Designing a minibinder against ComK

A phenylalanine on a β-strand, surrounded in the sequence by polar and charged residues, is the landmark of this site on competence protein ComK from an unclassified Sporosarcina. The binder is a small protein of three strands and a helix. All structures and outcomes here are computed, and no affinity measurement backs them.

Target sequence: MRLLNEFIVKYGTIMFYPENDEYGNLHTRVFDNHSVYHVDVCPSELLDTNLKYYGSSLKGARDGASMILGGKSMTPIVVNAIHGIYWFPSKSPSSRDCIWFALHQIKHYEKIDQGKTLVTFYNDSTFKLDVSYYSFDKRVKEAYKLKCKIEERNNEIPVRIAETKEKFHFNKNDHNLNYGVVKVKPPPV

Starting binder: MIEERRSTISMFVKGHLVTIDLVSIRRGDRVDLDAEVTAPRGALSEEDLLRAAERGFAIMDAQ

Here is the predicted structure of the unmutated complex.
């Protein structure tokens, strides 16, 4: 187990998990693509240090994201827009059990029993999150929205225009070991 | 015997957030799988969406 006093977020960094030491002090377990690290500061402080390393701050990043999104709490943040690094909290950042996730590291997430969410990362590891699918999906959607708005501003030309959704229906059956795919036309907007 | 399973999965497909609502209905030896894929309008091809639905079915089967 590697106990560090600092850690610099990389593209391969997956999440910051809050963990108490033996004295009740809040530390960070850092999940990376290849390793797990232990850092002797809490997740919010660790994020703030990382942002200051690049000339920003957690407060500045939250204030900026709030302006862009119209949100007041639980906002995602821009960590490094050039490399597409956006992080978001699982719940209120003031909560001692708030987990921070890298948006680009999430492969998929699904609703599971007892109001929890199973998160799967691109390295195929999984994490059972004690947050409802609805709540987590809202956090992911806000982070995705922030990413899209920042990319739009940086490109000077909208790269995403439609906010509307389309629905597609596929059917597959296993009758006599054959499968069929049935397309359903999207509903009118 | 008829058994119904439901699942909701969200994933990124070519950078777009897609939600897949899945229903599995087993009637004896027969299994019918339905997927309703919700995606940003005009963002993905039918082939991408079909592939997303197939991945959703695989994820549900693994659970």
């Amino acid at each position: 187990m590697r106990l560090l006093n600092e850690f610099i977020v990389k593209y391969g960094t997956i999440m910051f998990y809050p963990e108490n030491d033996e004295y009740g002090n809040l530390h960070t377990r850092v999940f990376d693509n290849h390793s797990v690290y232990h850092v002797d500061v809490c997740p919010s402080e660790l994020l703030d240090t990382n942002l200051k390393y690049y000339g920003s701050s957690l407060k500045g990043a939250r204030d900026g994201a709030s302006m862009i999104l119209g949100g007041k709490s639980m906002t995602p943040i821009v960590v490094n827009a050039i490399h597409g690094i956006y992080w978001f909290p699982s719940k209120s950042p003031s909560s001692r059990d708030c987990i921070w996730f890298a948006l680009h590291q999430i492969k998929h997430y699904e609703k599971i029993d007892q109001g929890k969410t199973l998160v799967t990362f691109y390295n195929d590891s999984t994490f059972k999150l004690d947050v409802s699918y609805y709540s987590f999906d809202k956090r992911v959607k806000e982070a995705y929205k922030l990413k899209c708005k920042i990319e739009e501003r940086n490109n000077e030309i909208p790269v995403r225009i439609a906010e509307t959704k389309e629905k597609f229906h596929f059917n597959k059956n296993d009758h006599n070991l054959n499968y069929g795919v049935v397309k359903v036309k999207p509903p009118p907007v | 015997m008829i058994e119904e399973r439901r699942s909701t999965i969200s994933m990124f497909v070519k950078g777009h957030l897609v939600t897949i609502d899945l229903v599995s209905i087993r009637r004896g030896d027969r299994v019918d799988l339905d997927a309703e894929v919700t995606a940003p309008r005009g963002a993905l091809s039918e082939e991408d969406l079909l592939r997303a639905a197939e991945r959703g079915f695989a994820i549900m089967d693994a659970q």

The binder has 63 residues, so every residue numbered above 100 belongs to the target, including that landmark, Phe170. At the start, the binder's first strand pairs with target Tyr109 and Lys111, while its Phe12 and Leu17 rest against target Val140 and Tyr144. Its third strand runs along the target from Thr164 to Asp174, and its helix covers Phe168 and Phe170. Each trial mutates the working design, the best binder so far.

Trial 1. R55W replaces a helix arginine that has no lasting contact with the target. Predicted binding is unchanged, and the mutation is not kept. Trp55 settles against His108, but binder Ile59 leaves that histidine, so one contact may simply substitute for another.

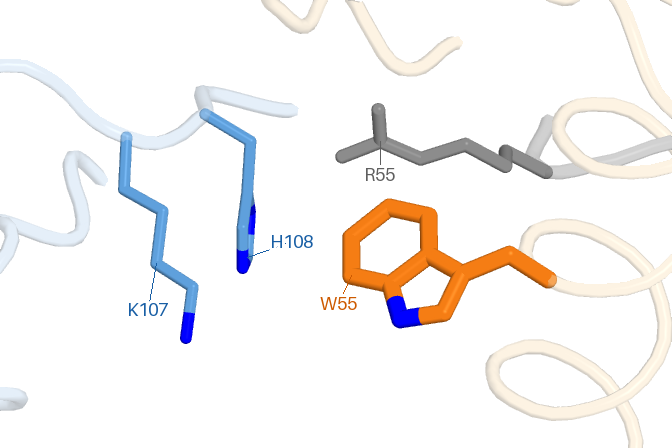
R55W near Lys107 and His108, with the old side chain in gray, the new one in orange and target residues in blue. The close-ups each come from a single predicted structure, whose polar contacts are dashed; some don't hold up in repeat predictions, and the text doesn't count them.

Trial 2. S10I, G15Y and L50R come together. Ser10 pairs with Tyr109 and hydrogen-bonds to Tyr133, loop residue Gly15 grazes Tyr144, and Leu50 lies on Phe170. The result is a large predicted loss, and the set is dropped. No reliable pose emerges. Losing the serine hydroxyl, stiffening the loop or placing charge on a hydrophobic patch could each contribute.

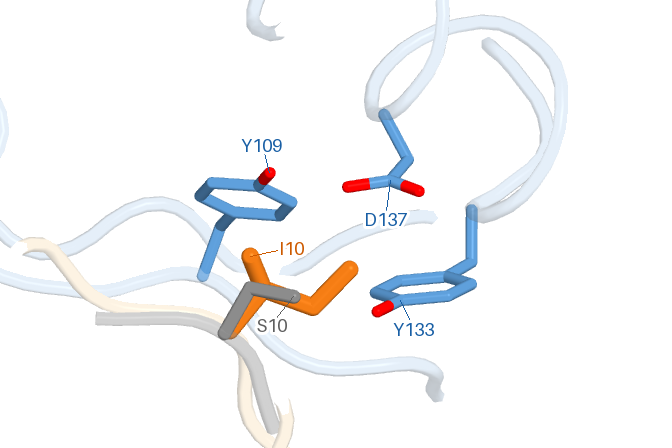
S10I laid onto the earlier design's pose, beside Tyr109, Tyr133 and Asp137.

Trial 3. I9H, A39E and R41K alter both pairing strands and an adjoining loop. Ile9 touches Glu110, Ala39 pairs with Glu166, and Arg41 pairs with Thr164 while forming a salt bridge to Glu166. This variant comes out behind in the prediction and is discarded. Its placement is too uncertain for contacts to explain the loss or assign it to one mutation.

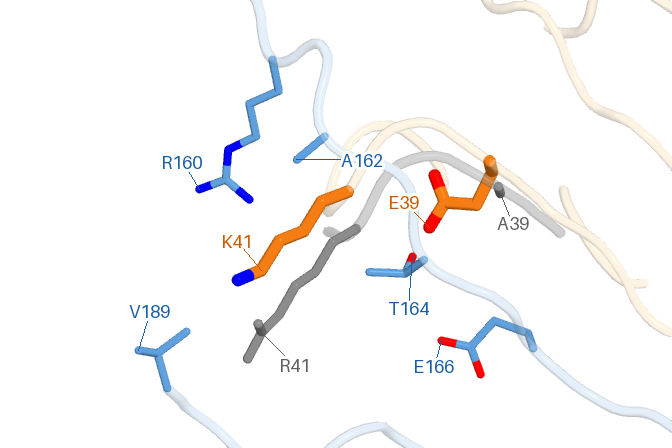
R41K and A39E, with Arg160, Ala162, Thr164 and Glu166.

Trial 4. E36D shortens a third-strand glutamate that forms a salt bridge with Lys167. The prediction hardly moves, so Glu36 stays. The aspartate still touches Lys167 but exchanges the salt bridge for a hydrogen bond to His169, apparently an even trade on this polar face.

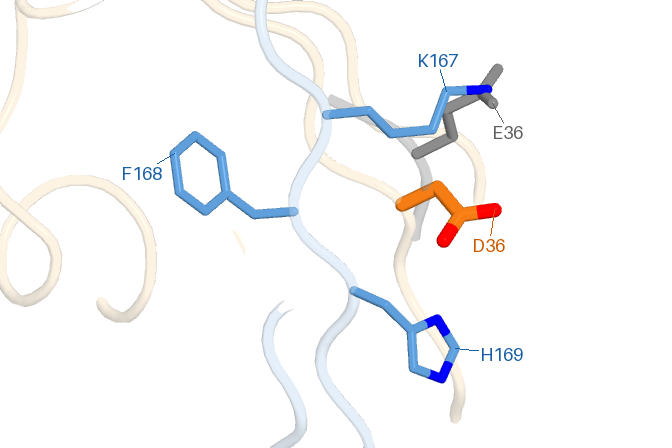
E36D beside Lys167, Phe168 and His169.

Trial 5. G15Y is joined by V31I and L33K. Gly15 lies at the edge of Tyr144, Val31 pairs with Asp174, and Leu33 hydrogen-bonds to Asn171 and both pairs with and leans on Lys172. Predicted binding is sharply reduced, with no dependable pose, and the working design stands. Lys33 might repel Lys172. G15Y is also suspect, being shared with trial 2, but it is never tested alone.

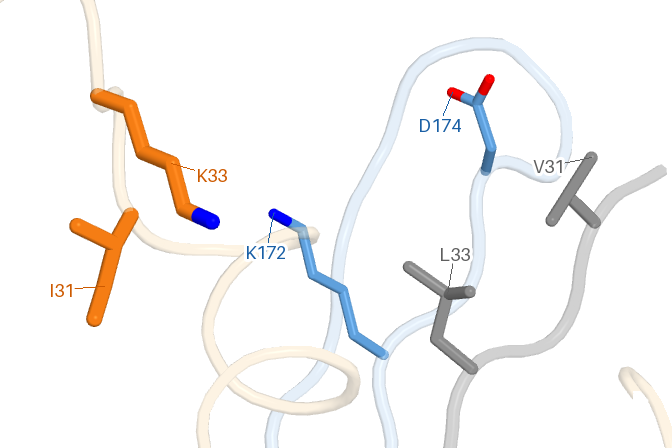
L33K and V31I laid onto the earlier design's pose, near Lys172 and Asp174.

Trial 6. T8P, D29E and R30T change one interface residue and two without steady target contacts. Thr8 pairs with Lys111 and touches Tyr133. The variant draws level in the prediction and is not adopted. Pro8 keeps both contacts, while Glu29 and Thr30 remain unengaged. Proline has no backbone NH, so the pairing presumably needs only its carbonyl.

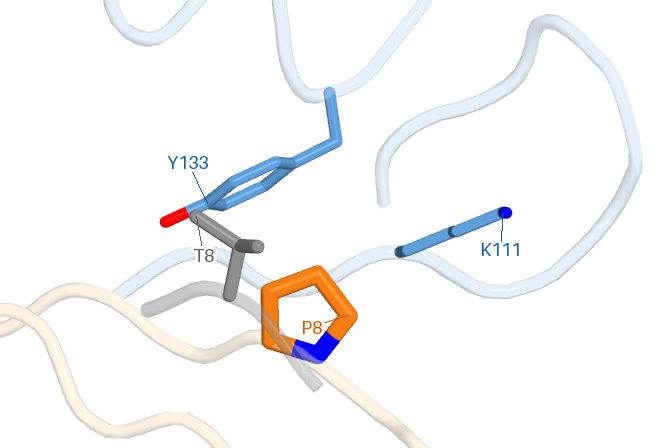
T8P with Lys111 and Tyr133.

Trial 7. F12M, L17V and P40R come next. Phe12 nestles against Leu103, Val140 and Tyr144, Leu17 touches Tyr109, Val140, Lys141 and Tyr144, and Pro40 brushes Thr164 and Lys165. The set is predicted to destabilize the complex and is rejected. Met12 pairs with Lys107 but lacks the ring's packing, Val17 no longer reaches Tyr109 or Val140, and Arg40 meets Cys148. Poorer filling of the hydrophobic patch is a likely cause, though no mutation is isolated.

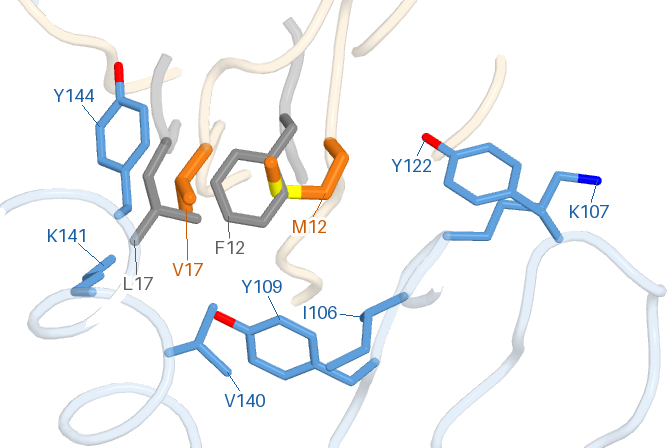
F12M and L17V among Ile106, Lys107, Tyr109, Val140, Lys141 and Tyr144.

Trial 8. S7R lengthens a first-strand residue that has no regular partner on the target. Predicted binding is reduced, so Ser7 remains. Arg7 forms a salt bridge with Glu110, and binder Ile9 gains contact with His108. These contacts do not explain the loss, and they show that an added salt bridge need not help.

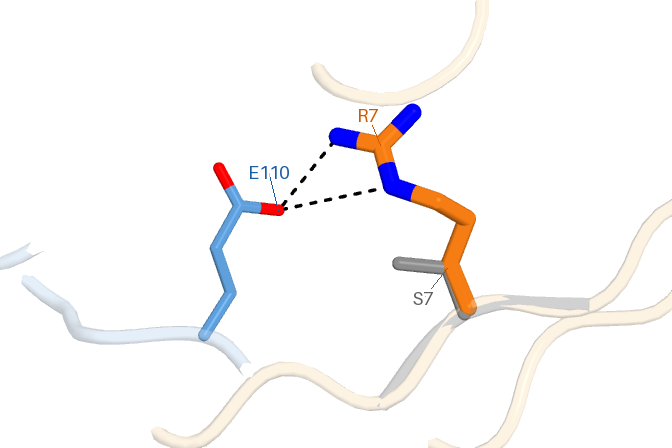
S7R beside Glu110.

Trial 9. A39E appears alone, at the alanine whose backbone pairs with Glu166. Predicted binding is improved, and this becomes the working design. Glu39 pairs with Thr164 instead, because the third strand has slid by two residues. Binder Val37 now pairs with Glu166, Leu33 packs against Phe170, and Asp29 pairs with Asp174, which also gains a salt bridge from binder Arg26. Avoiding a glutamate directly opposite Glu166 may favor this new register. The loss in trial 3 therefore probably involves the accompanying mutations.

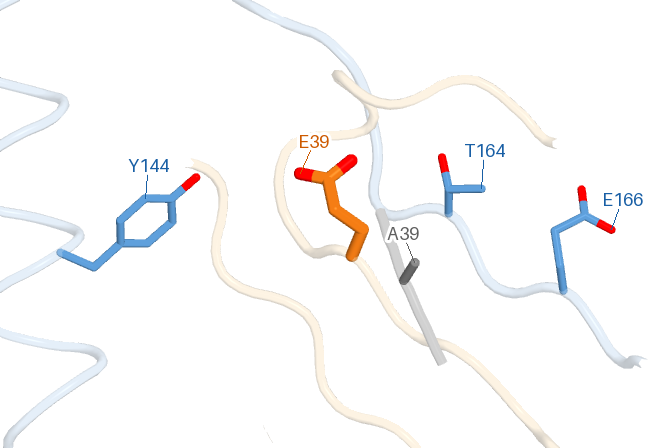
A39E with Tyr144, Thr164 and Glu166.

Trial 10. F12E, V37G and L49Y change three hydrophobic residues. Phe12 sits against Leu103, Val140 and Tyr144, Val37 pairs with Glu166 and touches Phe168, and Leu49 contacts both Glu166 and Phe168. The variant falls far behind in the prediction and is set aside. It has no trustworthy pose. Burying a carboxylate is costly, glycine supports strands poorly and tyrosine may crowd Phe168, so any of them could be responsible.

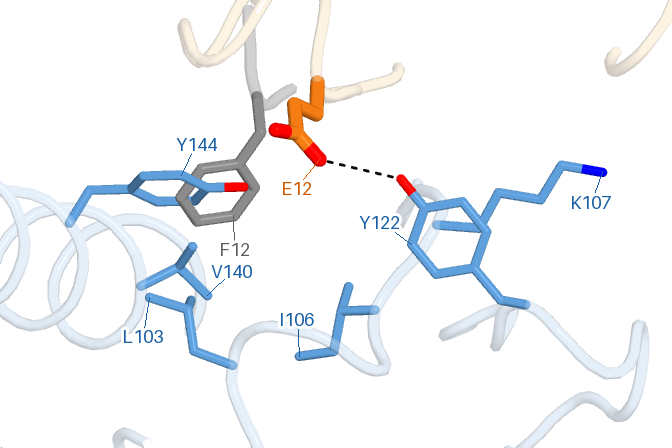
F12E among Leu103, Ile106, Tyr122, Val140 and Tyr144.

Trial 11. D29N removes the charge from a loop residue that pairs with Asp174 and touches His175. There is no predicted gain or loss, and Asp29 stays in the working design. Asn29 rests against Asp174 without the backbone bond. Relief from like charges may offset the lost contacts.

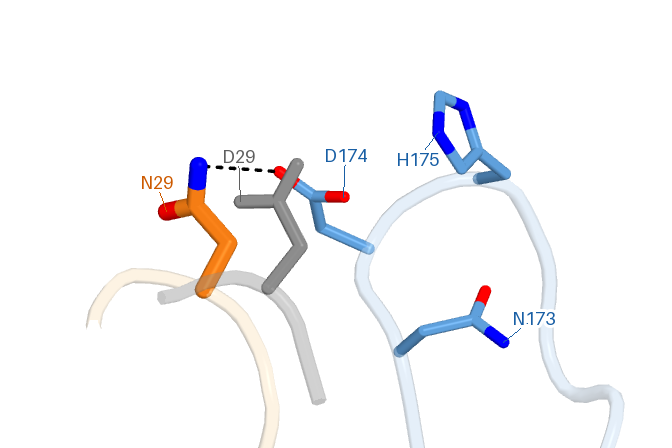
D29N near Asn173, Asp174 and His175.

Trial 12. D32N, P40F and F57I are combined. Asp32 hydrogen-bonds to Asn171, Pro40 only skims Tyr144 and the loop around Ala162, and Phe57 lies against Lys172 and Val181. The combination comes out ahead in the prediction, and all three are carried forward. Phe40 packs against Lys141 and Glu163 and pairs with Ala162, Ile57 contacts Phe170 and Tyr179, and Asn32 makes little contact. Longer strand pairing and a closer helix fit are plausible reasons, but the credit cannot be divided.

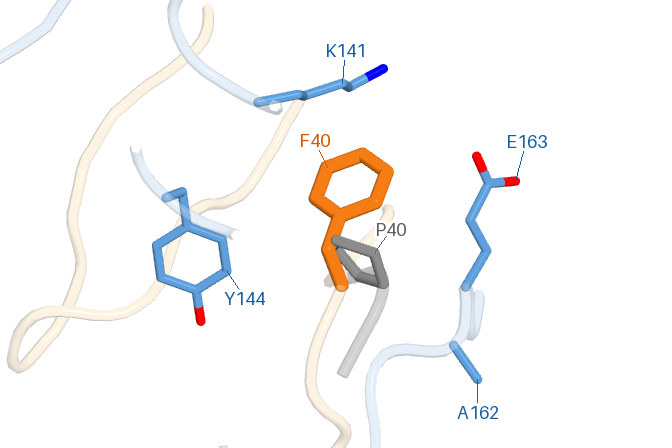
P40F with Lys141, Tyr144, Ala162 and Glu163.

Trial 13. V37Y, T38D and R41V alter the third strand and the loop after it. Val37 pairs with Glu166 and touches Phe168, and Thr38 touches Glu163 and hydrogen-bonds to Lys165. Arg41 now lies along Tyr144, Cys148 and Val159, with a salt bridge to Glu151. Predicted binding is greatly reduced, and none is kept. Tyr37 retains the pairing, but Val41 loses Cys148 and Glu151. Asp38 sits near the like charge of Glu163 and forms a salt bridge with Lys165, as binder Glu36 loses its own. The poorer charge pattern may account for part of the loss.

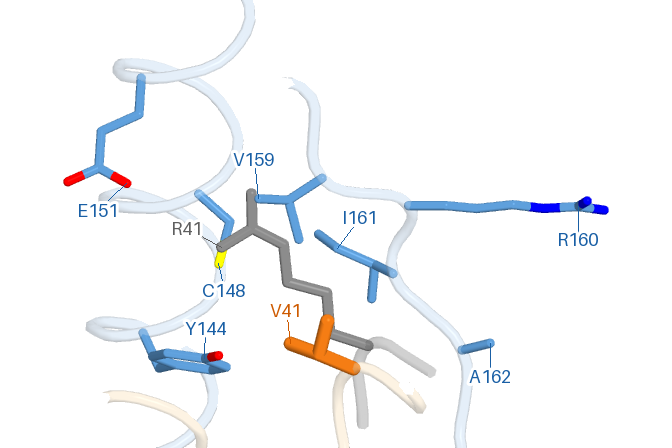
R41V with Tyr144, Cys148, Glu151, Val159 and Ala162.

Trial 14. M11F, L33I and E54N are applied together. Met11 touches His108, Leu33 pairs with Phe170 and packs against it and Tyr179, and Glu54 lies on Phe170. The outcome is a predicted loss, leaving the working design as it is. Phe11 and Asn54 keep the same partners, while Ile33 keeps the pairing and Tyr179 but gives up packing on Phe170. Elsewhere, binder Leu17 leaves Tyr109 and Glu46 leaves Phe168. These scattered changes single out no cause.

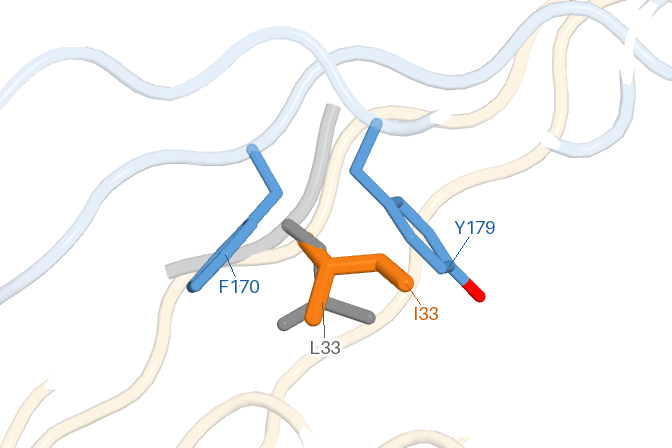
L33I between Phe170 and Tyr179.

Trial 15. R30Q, E39Q and A53L follow. Arg30 grazes Lys172 and Asn173, Glu39 pairs with Thr164, and Ala53 sits on Phe170. The trio is predicted to destabilize the complex and is dropped. Both glutamines keep their predecessors' contacts, so the register holds here without a charge at position 39. Leu53 reaches Phe168 as well as Phe170, but binder Ala35 loses Phe170 and Glu46 loses packing against Phe168 and Lys183. The larger side chain may prop the helix away.

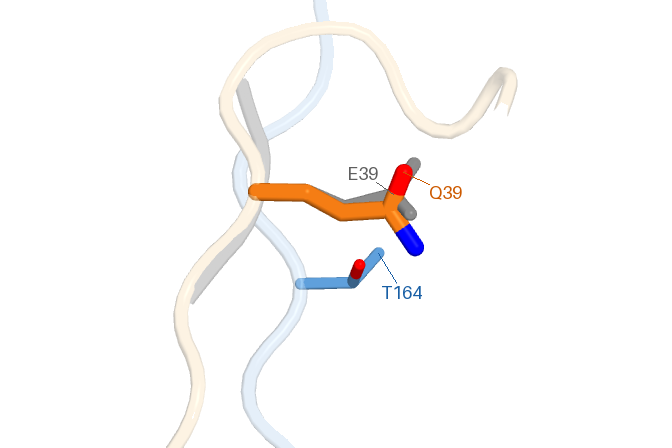
E39Q beside Thr164.

Trial 16. V31A, L49K and E54H change the third strand and the helix. Val31 pairs with Lys172, Leu49 touches Glu166 and Phe168, and Glu54 contacts Phe170. A steep predicted loss rules the set out, and the pose is unresolved. Lysine might seem a match for Glu166, but it could spoil the nonpolar cover over Phe168. The other mutations may also contribute.

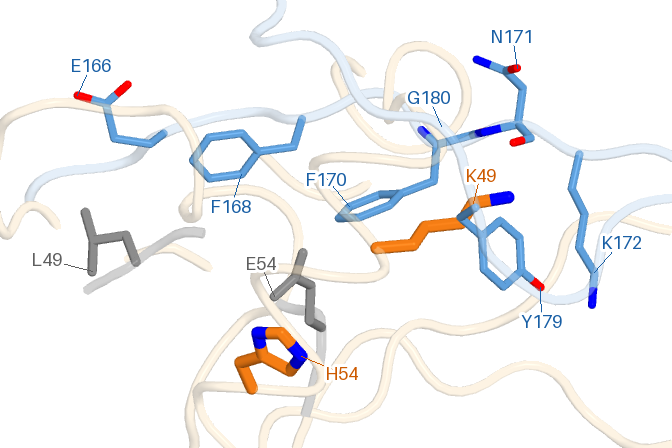
E54H and L49K laid onto the earlier design's pose, near Glu166, Phe168, Phe170 and Tyr179.

Trial 17. D29N and L33I return, with D61E. Asp29 pairs with and touches Asp174, Leu33 packs against Phe170 and Tyr179, and Asp61 only just reaches Tyr179. The set is predicted to stabilize the complex and enters the working design. Asn29 keeps its contacts, Ile33 behaves as in trial 14, and the longer Glu61 hydrogen-bonds to Tyr179. That bond is an attractive explanation, since D29N was neutral earlier and L33I belonged to a losing set, but D61E is not tested alone.

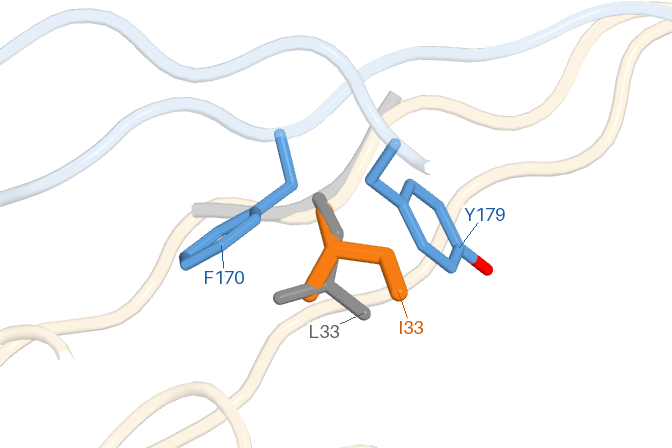
L33I with Phe170 and Tyr179.

Trial 18. A35Y enlarges an alanine that pairs with Phe168 and touches Phe170. The variant finishes far behind in the prediction, so Ala35 stays. Tyr35 contacts both rings, but binder Val31 and Ile33 lose Tyr179, and Glu36 loses its salt bridge to Lys165. The ring probably overfills this space and disturbs its neighbors.

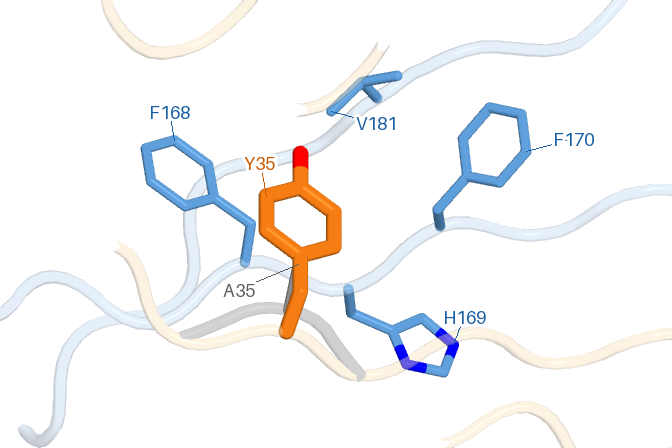
A35Y among Phe168, His169, Phe170 and Val181.

The best design is that of trial 17, carrying D29N, D32N, L33I, A39E, P40F, F57I and D61E. Its predicted binding is much improved over the start, and its interface is modelled with confidence.

Final binder: MIEERRSTISMFVKGHLVTIDLVSIRRGNRVNIDAEVTEFRGALSEEDLLRAAERGIAIMEAQ

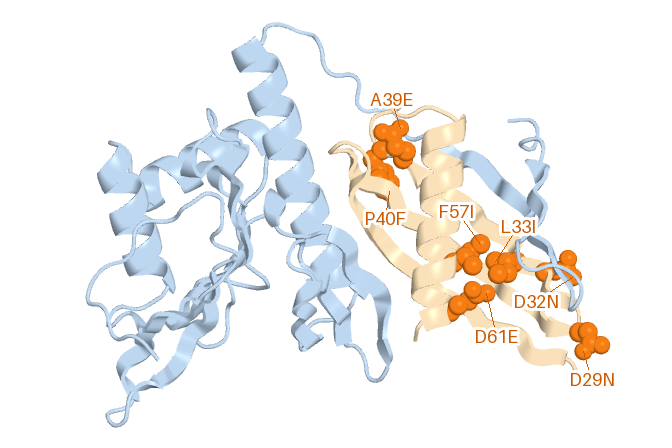
The final complex, with the target in pale blue, the binder in pale orange and side chains that differ from the start as orange spheres.

The predictions favor a binder that pairs with the target along two strands: positions 8 to 12 against Lys107 to Lys111, and positions 29 to 42 against Ala162 to Asp174, with Glu39 opposite Thr164. Beside the first strand, they favor large hydrophobic side chains, Phe12 and Leu17, against Val140 and Tyr144. Over Phe168, Phe170 and Tyr179, they favor small residues at 35 and 53 surrounded by aliphatic ones at 33, 37, 49, 50 and 57. The best design also places Phe40 against Lys141 and Glu163, and keeps polar partners at the rim: Ser10 for Tyr133, Glu36 and Thr38 for Lys165, Arg41 for Glu151, Glu46 for Lys183 and Glu61 for Tyr179.

The clearest things to avoid are a bulky ring at 35 and arginine at 7, each a predicted loss on its own. With less certainty, because these mutations came in groups, the predictions also argue against charge at 12, 49 or 50, tyrosine at 15, shortening Leu17 or Arg41, and an acid at 38 beside Glu163.